The target is a HEPN domain-containing protein from Aquificota: MSKGFLKTAEQLYELGKKSRGEKSEFAFRSAISRAYYGVLWYIRDFYKLRESEDLHKIVLKQIDKKHGLLVKKLFLELKYARVDADYKKKNLKDIKLIDKNTAGYYIKLANALIKYIERGL

The starting binder is a nanobody: QVQLQESGGGLVQAGGSLRLSCAASGSSFRINIMGWYRQAPGKEREFVATISVFGRTDYADSVKGRFTISRDNAKNTVYLQMNSLKPEDTAVYYCAVAAISADDSGELETYWGQGTQVTVSS

The two are predicted to dock like this:
Amino acid sequence: MSKGFLKTAEQLYELGKKSRGEKSEFAFRSAISRAYYGVLWYIRDFYKLRESEDLHKIVLKQIDKKHGLLVKKLFLELKYARVDADYKKKNLKDIKLIDKNTAGYYIKLANALIKYIERGL
Amino acid sequence: QVQLQESGGGLVQAGGSLRLSCAASGSSFRINIMGWYRQAPGKEREFVATISVFGRTDYADSVKGRFTISRDNAKNTVYLQMNSLKPEDTAVYYCAVAAISADDSGELETYWGQGTQVTVSS
Repeated sequence: MSKGFLKTAEQLYELGKKSRGEKSEFAFRSAISRAYYGVLWYIRDFYKLRESEDLHKIVLKQIDKKHGLLVKKLFLELKYARVDADYKKKNLKDIKLIDKNTAGYYIKLANALIKYIERGL
Repeated sequence: QVQLQESGGGLVQAGGSLRLSCAASGSSFRINIMGWYRQAPGKEREFVATISVFGRTDYADSVKGRFTISRDNAKNTVYLQMNSLKPEDTAVYYCAVAAISADDSGELETYWGQGTQVTVSS
């Protein structure tokens, strides 16, 4: 499941690079969202965590326990980026365009987190 | 490899201010997040503040409104402006950095400074 989400994130990133305007922005936003869920599901499966409506909270607690506060804050950074990508709408003061560089950053962060968790056991 | 150099600690009266700095140096890395943590005698290390490469900040509840984190990406330096200091802020303050290797490995590494003492007298 996590591999499929990360692959989809990379495909959406490539679509964003080949597109223009709103289509490009929505592809980059979707790429960030899929990258976050790729990491979330990976961590659930890696630590055999229970499925629940509070999975985000359970995963966050597990990262804190196993990898410490700094890695927890990096995962939170990816989570916040996903919230922005999924829910932030254009408004006069808070317009932030999610572009190639932003989406590329979070895709790299997602992959780096998974590698780190695999090593850190 | 990243090397961290902290400065700005010291002794200050309650209500006073201090500014901590931490410069990260080294090659072949991209710094993703920089932050400050602290540890008082007999207590666990606790989060104080972080700032991402895009400027997103996060603060412990105990320091919100008093402390401000900032970074200069060109200098790879993080700052912590500490105002309205209280005796309970007395601790060793640690700079921390997470960076992704610039090479093809894309590996995440974390780095910690040696710590700088902040002492707030009443």

The site is a helical surface where the target's greasy L70, L74, L109 and A112 lie alongside tyrosines Y105 and Y116, acidic E77, and basic K73, K108, K115 and R119. Residues are numbered sequentially along each chain, not by an antibody scheme. All structures and outcomes here are computed rather than measured, so real binding may differ.

Binder S52, in CDR2, hydrogen-bonds to target E77. Where does S52T land relative to the starting design? On par, by prediction. Threonine keeps the hydroxyl and the bond, and its extra methyl seems to add little. The serine stays.

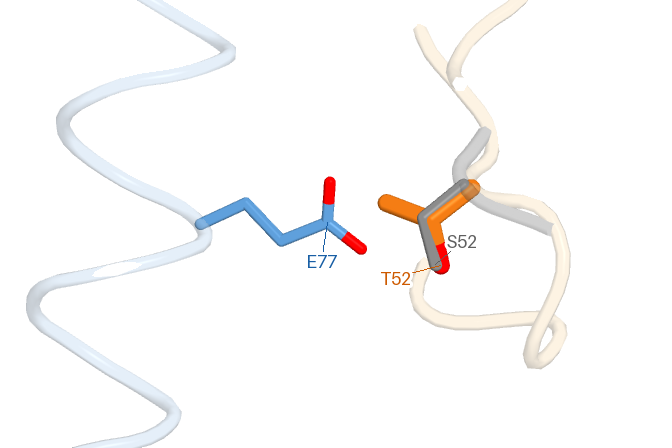
S52T beside target E77, with the old side chain gray, the new one orange and the target's residues blue. The close-ups each come from a single predicted structure, whose polar contacts are dashed; the discussion ignores those that don't recur across predictions.

In the binder's CDR1, N32 hydrogen-bonds to target Y105, while G106 in CDR3 only grazes target A112. Which is predicted to bind more strongly, N32D/G106D or the starting design? The variant, which becomes the best design so far. D32 keeps a hydrogen bond to Y105, and D106 forms a salt bridge with target K108 while resting against N111 and A112. Binder R30, previously an awkward like charge near K108, now lies against it and bonds to Y105's backbone. Added negative charge probably suits this basic patch, though neither change can be credited alone.

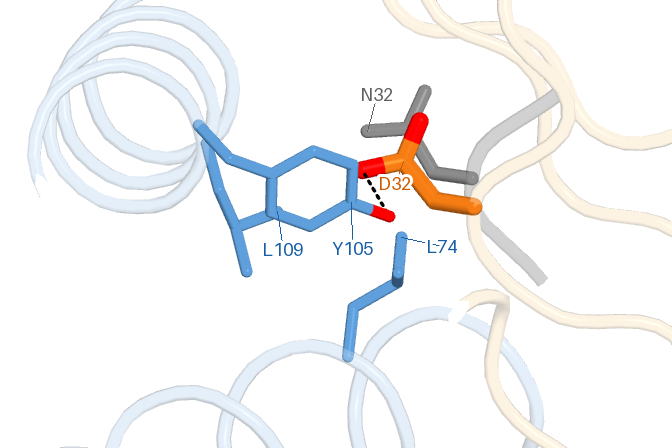
N32D with target L74, Y105 and L109.

Within CDR3, A98 sits against target L74, and S101 makes a backbone hydrogen bond to target K108. Would A98Q/S101T bind better or worse than the best design so far? Far worse, the prediction says. No reliable bound arrangement emerges. Glutamine may be too large and polar for a spot against leucine, but the threonine could also contribute.

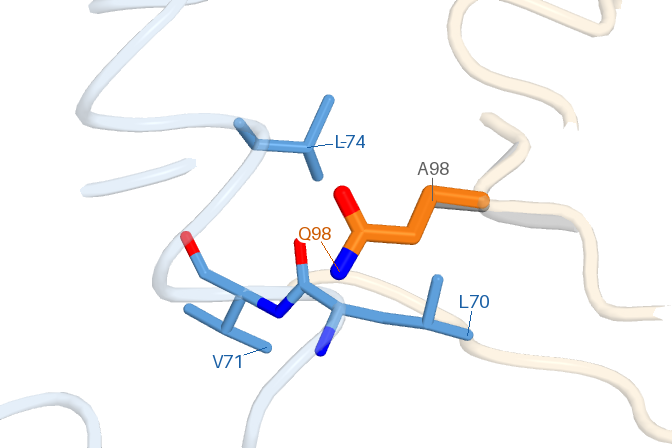
A98Q laid onto the earlier design's pose, with target L70, V71 and L74.

A102, also in CDR3, just brushes target K108. Does A102R bind less well? No, it is predicted to bind better, and it is carried forward. The arginine still hardly meets K108. Binder S52 regains its hydrogen bond to target E77, but the local contacts don't explain the gain.

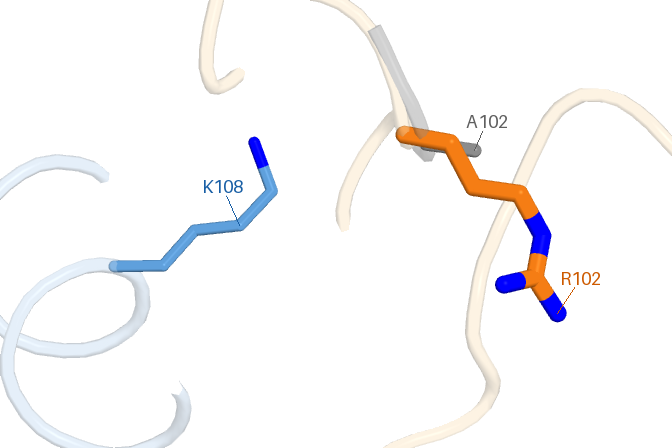
A102R near target K108.

Binder D106 holds its salt bridge to target K108. Does D106L send predicted binding up, down or nowhere? Down. Leucine touches target K108 and A112 but cannot pair with a charge, and binder R30 and I100 both lose contact with the lysine. The aspartate probably helps organize this whole cluster.

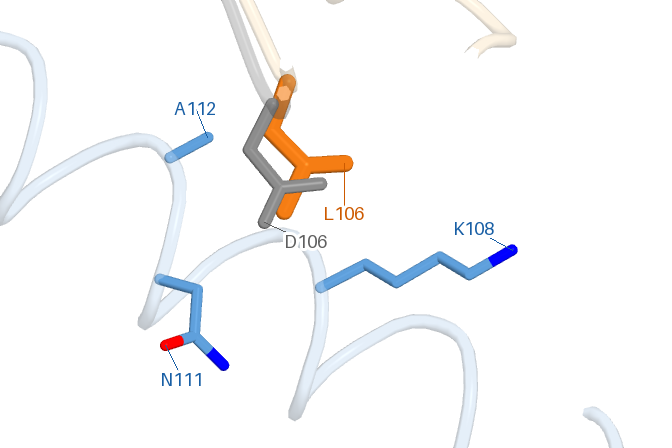
D106L with target K108, N111 and A112.

In CDR3, R102 skims target K108, and D103 makes a backbone hydrogen bond to it. Where does R102Y/D103E land against the best design so far? Far below it in predicted binding. The tyrosine remains peripheral, and E103 finds no steady partner. Losing the backbone bond or reshaping the loop could be responsible, and the two changes can't be separated.

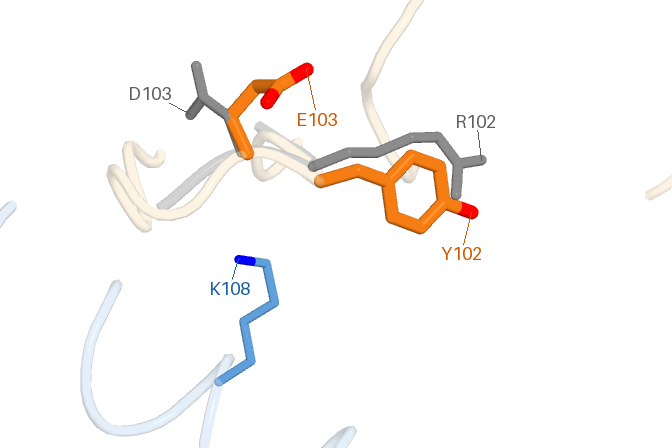
R102Y/D103E near target K108.

The ring of F54, in CDR2, lies against target Y105 and Y106. Which should bind more strongly, F54K or the best design so far? Neither; they look equivalent in the model. The lysine forms a salt bridge with target D84 as binder R56 loses its own to that residue. Gains and losses seem to cancel, and this variant is set aside.

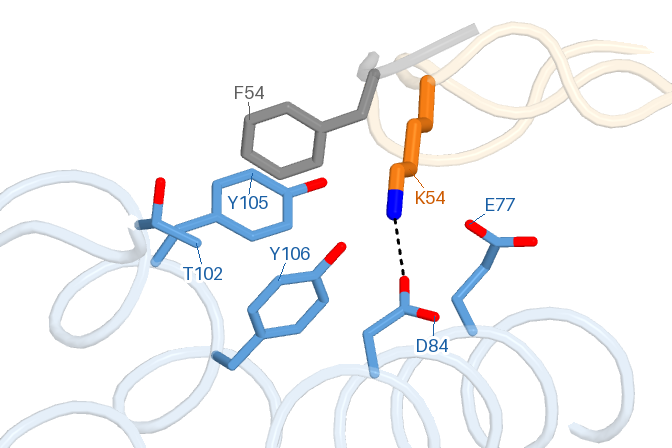
F54K with target D84, Y105 and Y106.

Binder R30 leans on target Y105 and K108, and binder D106 pairs with that same lysine. Would R30F/D106Q bind better or worse? Worse, as computed. F30 still touches Y105 but cannot hydrogen-bond to its backbone, and Q106 trades the salt bridge for a hydrogen bond to target K115. As with D106L, a looser hold on K108 is a plausible cause.

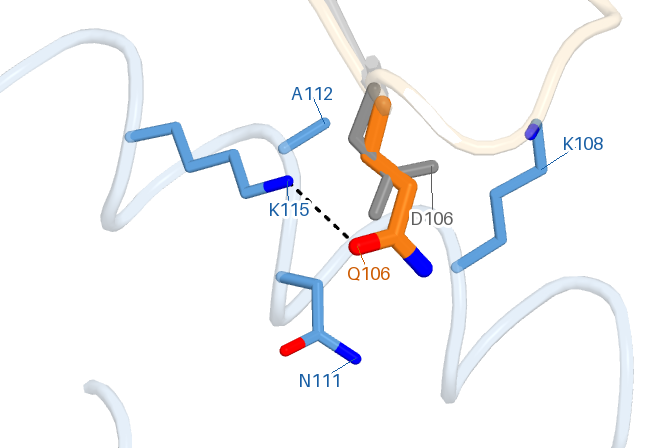
D106Q with target K108, N111, A112 and K115.

The binder's L108, in CDR3, nestles among target L74, A112 and Y116. Is L108R expected to bind less well? Yes, far less well. The model cannot place the variant with confidence, probably because a charged group is costly to bury among such nonpolar neighbors.

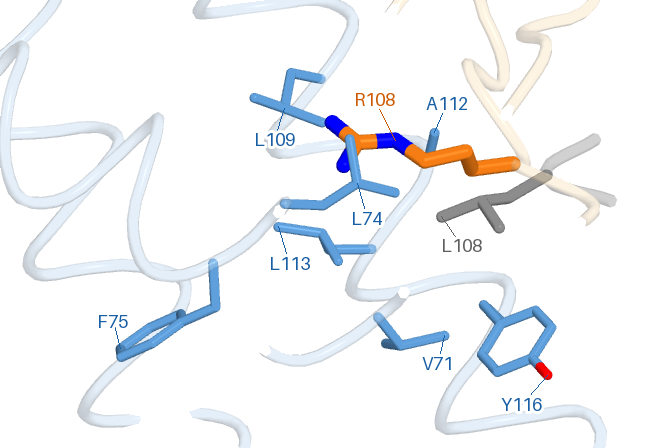
L108R laid onto the earlier design's pose, with target L74, A112, L113 and Y116.

Next to that buried leucine, binder E109 forms a salt bridge with target R119. Is predicted binding up, down or flat for L108G/E109Y? Sharply down, again without a dependable pose. Glycine has no side chain to fill the leucine's place, and tyrosine has no charge for the bridge. Either loss could matter.

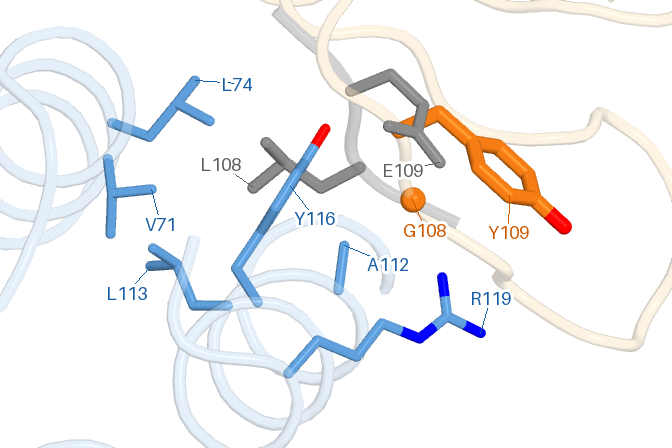
L108G/E109Y with target L74, A112, Y116 and R119.

T50 in CDR2 scarcely reaches target K73, while I100 in CDR3 presses against target K108, L109 and A112. Where does T50E/I100Q land? Far below the best design so far, by prediction, with no trustworthy complex to inspect. A polar amide probably fits the isoleucine's greasy seat poorly, although the new glutamate may share the blame.

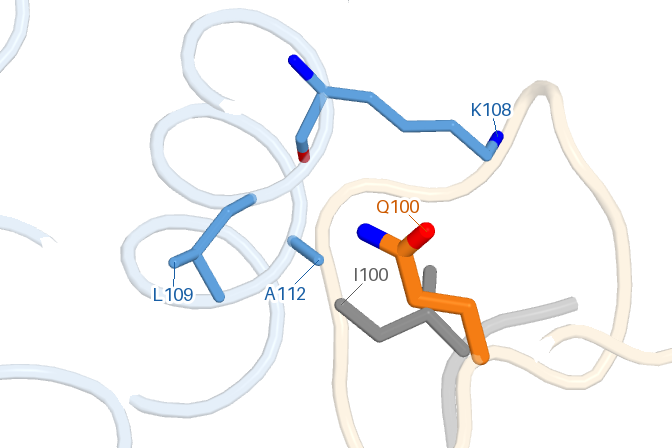
I100Q laid onto the earlier design's pose, with target K108, L109 and A112.

T110 in CDR3 touches target L70, and binder F54 still rests on target Y105 and Y106. Which binds more strongly in the model, F54K/T110I or the best design so far? The variant appears stronger, and both changes are kept. I110 sits against L70, while K54 only grazes Y106. Since F54K alone made no clear difference, the gain likely comes from T110I. Isoleucine keeps threonine's branched shape but offers the target leucine an entirely nonpolar surface.

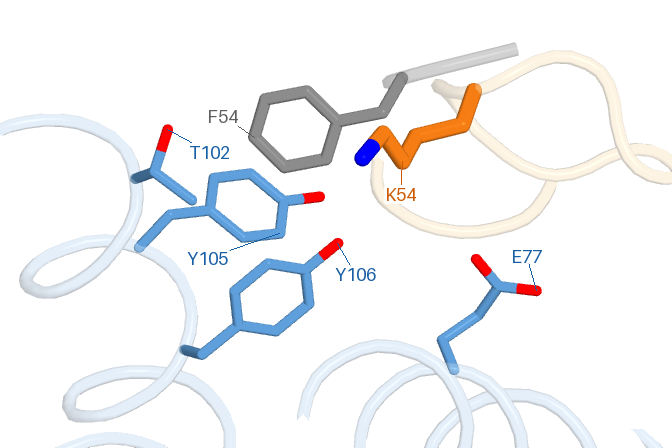
F54K with target E77, T102, Y105 and Y106.

Binder A98 and I110 contact target L74 and L70, respectively. Would A98F/I110M bind better or worse? The prediction is far worse. F98 reaches target L70, V71, L74 and Y116, and M110 still meets L70, so broader contact is no guarantee of a better fit. Together with the glutamine variant, this suggests that position 98 has little spare room, though neither was tested alone and the flexible methionine may also cost something.

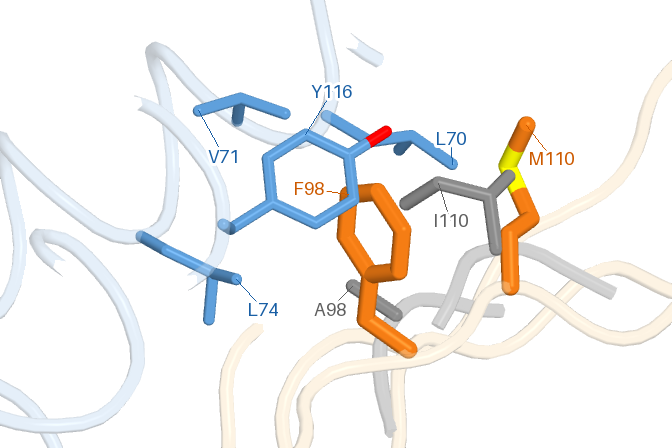
A98F/I110M with target L70, V71, L74 and Y116.

Binder I100 covers target K108, L109 and A112, and binder D103 has its backbone bond to K108. Does I100F/D103S bind less well? Yes, by a wide predicted margin. F100 keeps L109 and A112 but loses K108, S103 makes no lasting contact, and binder R30 also lets go of the lysine. The network around K108 appears to unravel, whichever change starts it.

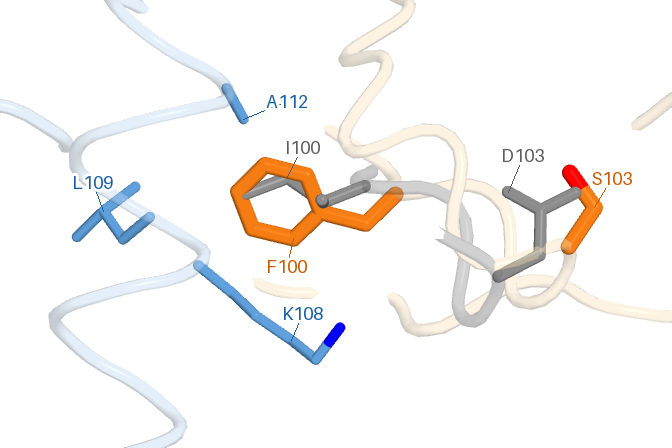
I100F/D103S with target K108, L109 and A112.

I33 in CDR1 lies against target K73 and L74, while E107 in CDR3 only skirts target K115 and R119. Is predicted binding up, down or flat for I33L/E107D? Flat. L33 adds contact with target L70, and D107 forms a salt bridge with K115, but other contacts slip, including binder L108's with target A112. These shifts may offset each other, and neither change is kept.

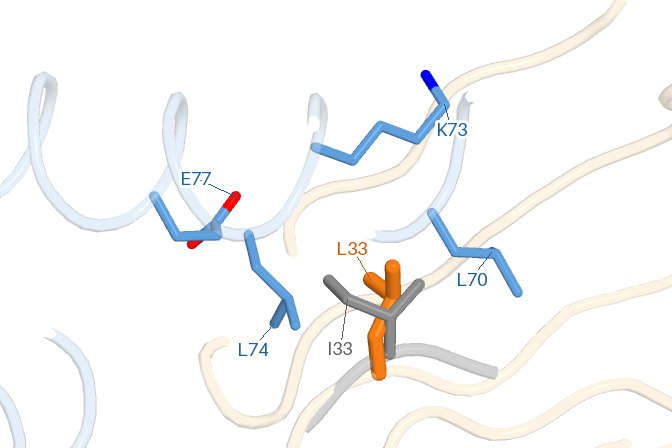
I33L with target L70, K73, L74 and E77.

The best design overall carries N32D/F54K/A102R/G106D/T110I. It has a confidently modelled interface and is predicted to bind far better than the start.

Its sequence is: QVQLQESGGGLVQAGGSLRLSCAASGSSFRIDIMGWYRQAPGKEREFVATISVKGRTDYADSVKGRFTISRDNAKNTVYLQMNSLKPEDTAVYYCAVAAISRDDSDELEIYWGQGTQVTVSS

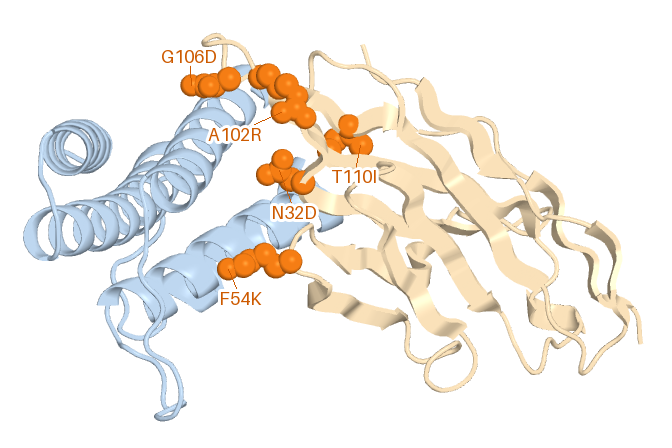
The final complex, with the target pale blue, the binder pale orange and side chains that differ from the start as orange spheres.

For this target, the predictions favor a closely fitted nonpolar core in the binder's CDR3: small A98 against target L74, I100 against target L109 and A112, L108 among target L74, L113 and Y116, and I110 against target L70. Around that core they favor a polar network on target K108 and Y105, built from binder R30, D32, an acidic D106, and backbone bonds from S101 and D103. In CDR2, S52 and R56 engage target E77, and D58 pairs with target K73. Arginine is preferred to alanine at binder position 102, for unclear reasons.

Binder positions 33, 52 and 107 appear to tolerate conservative swaps, and 54 accepts lysine. The predictions argue against putting charge at binder position 108 or removing it from 106. Less certainly, because those changes came in pairs, they also disfavor polar or bulky replacements at 98 and 100, stripping away the L108 side chain, and replacing D103.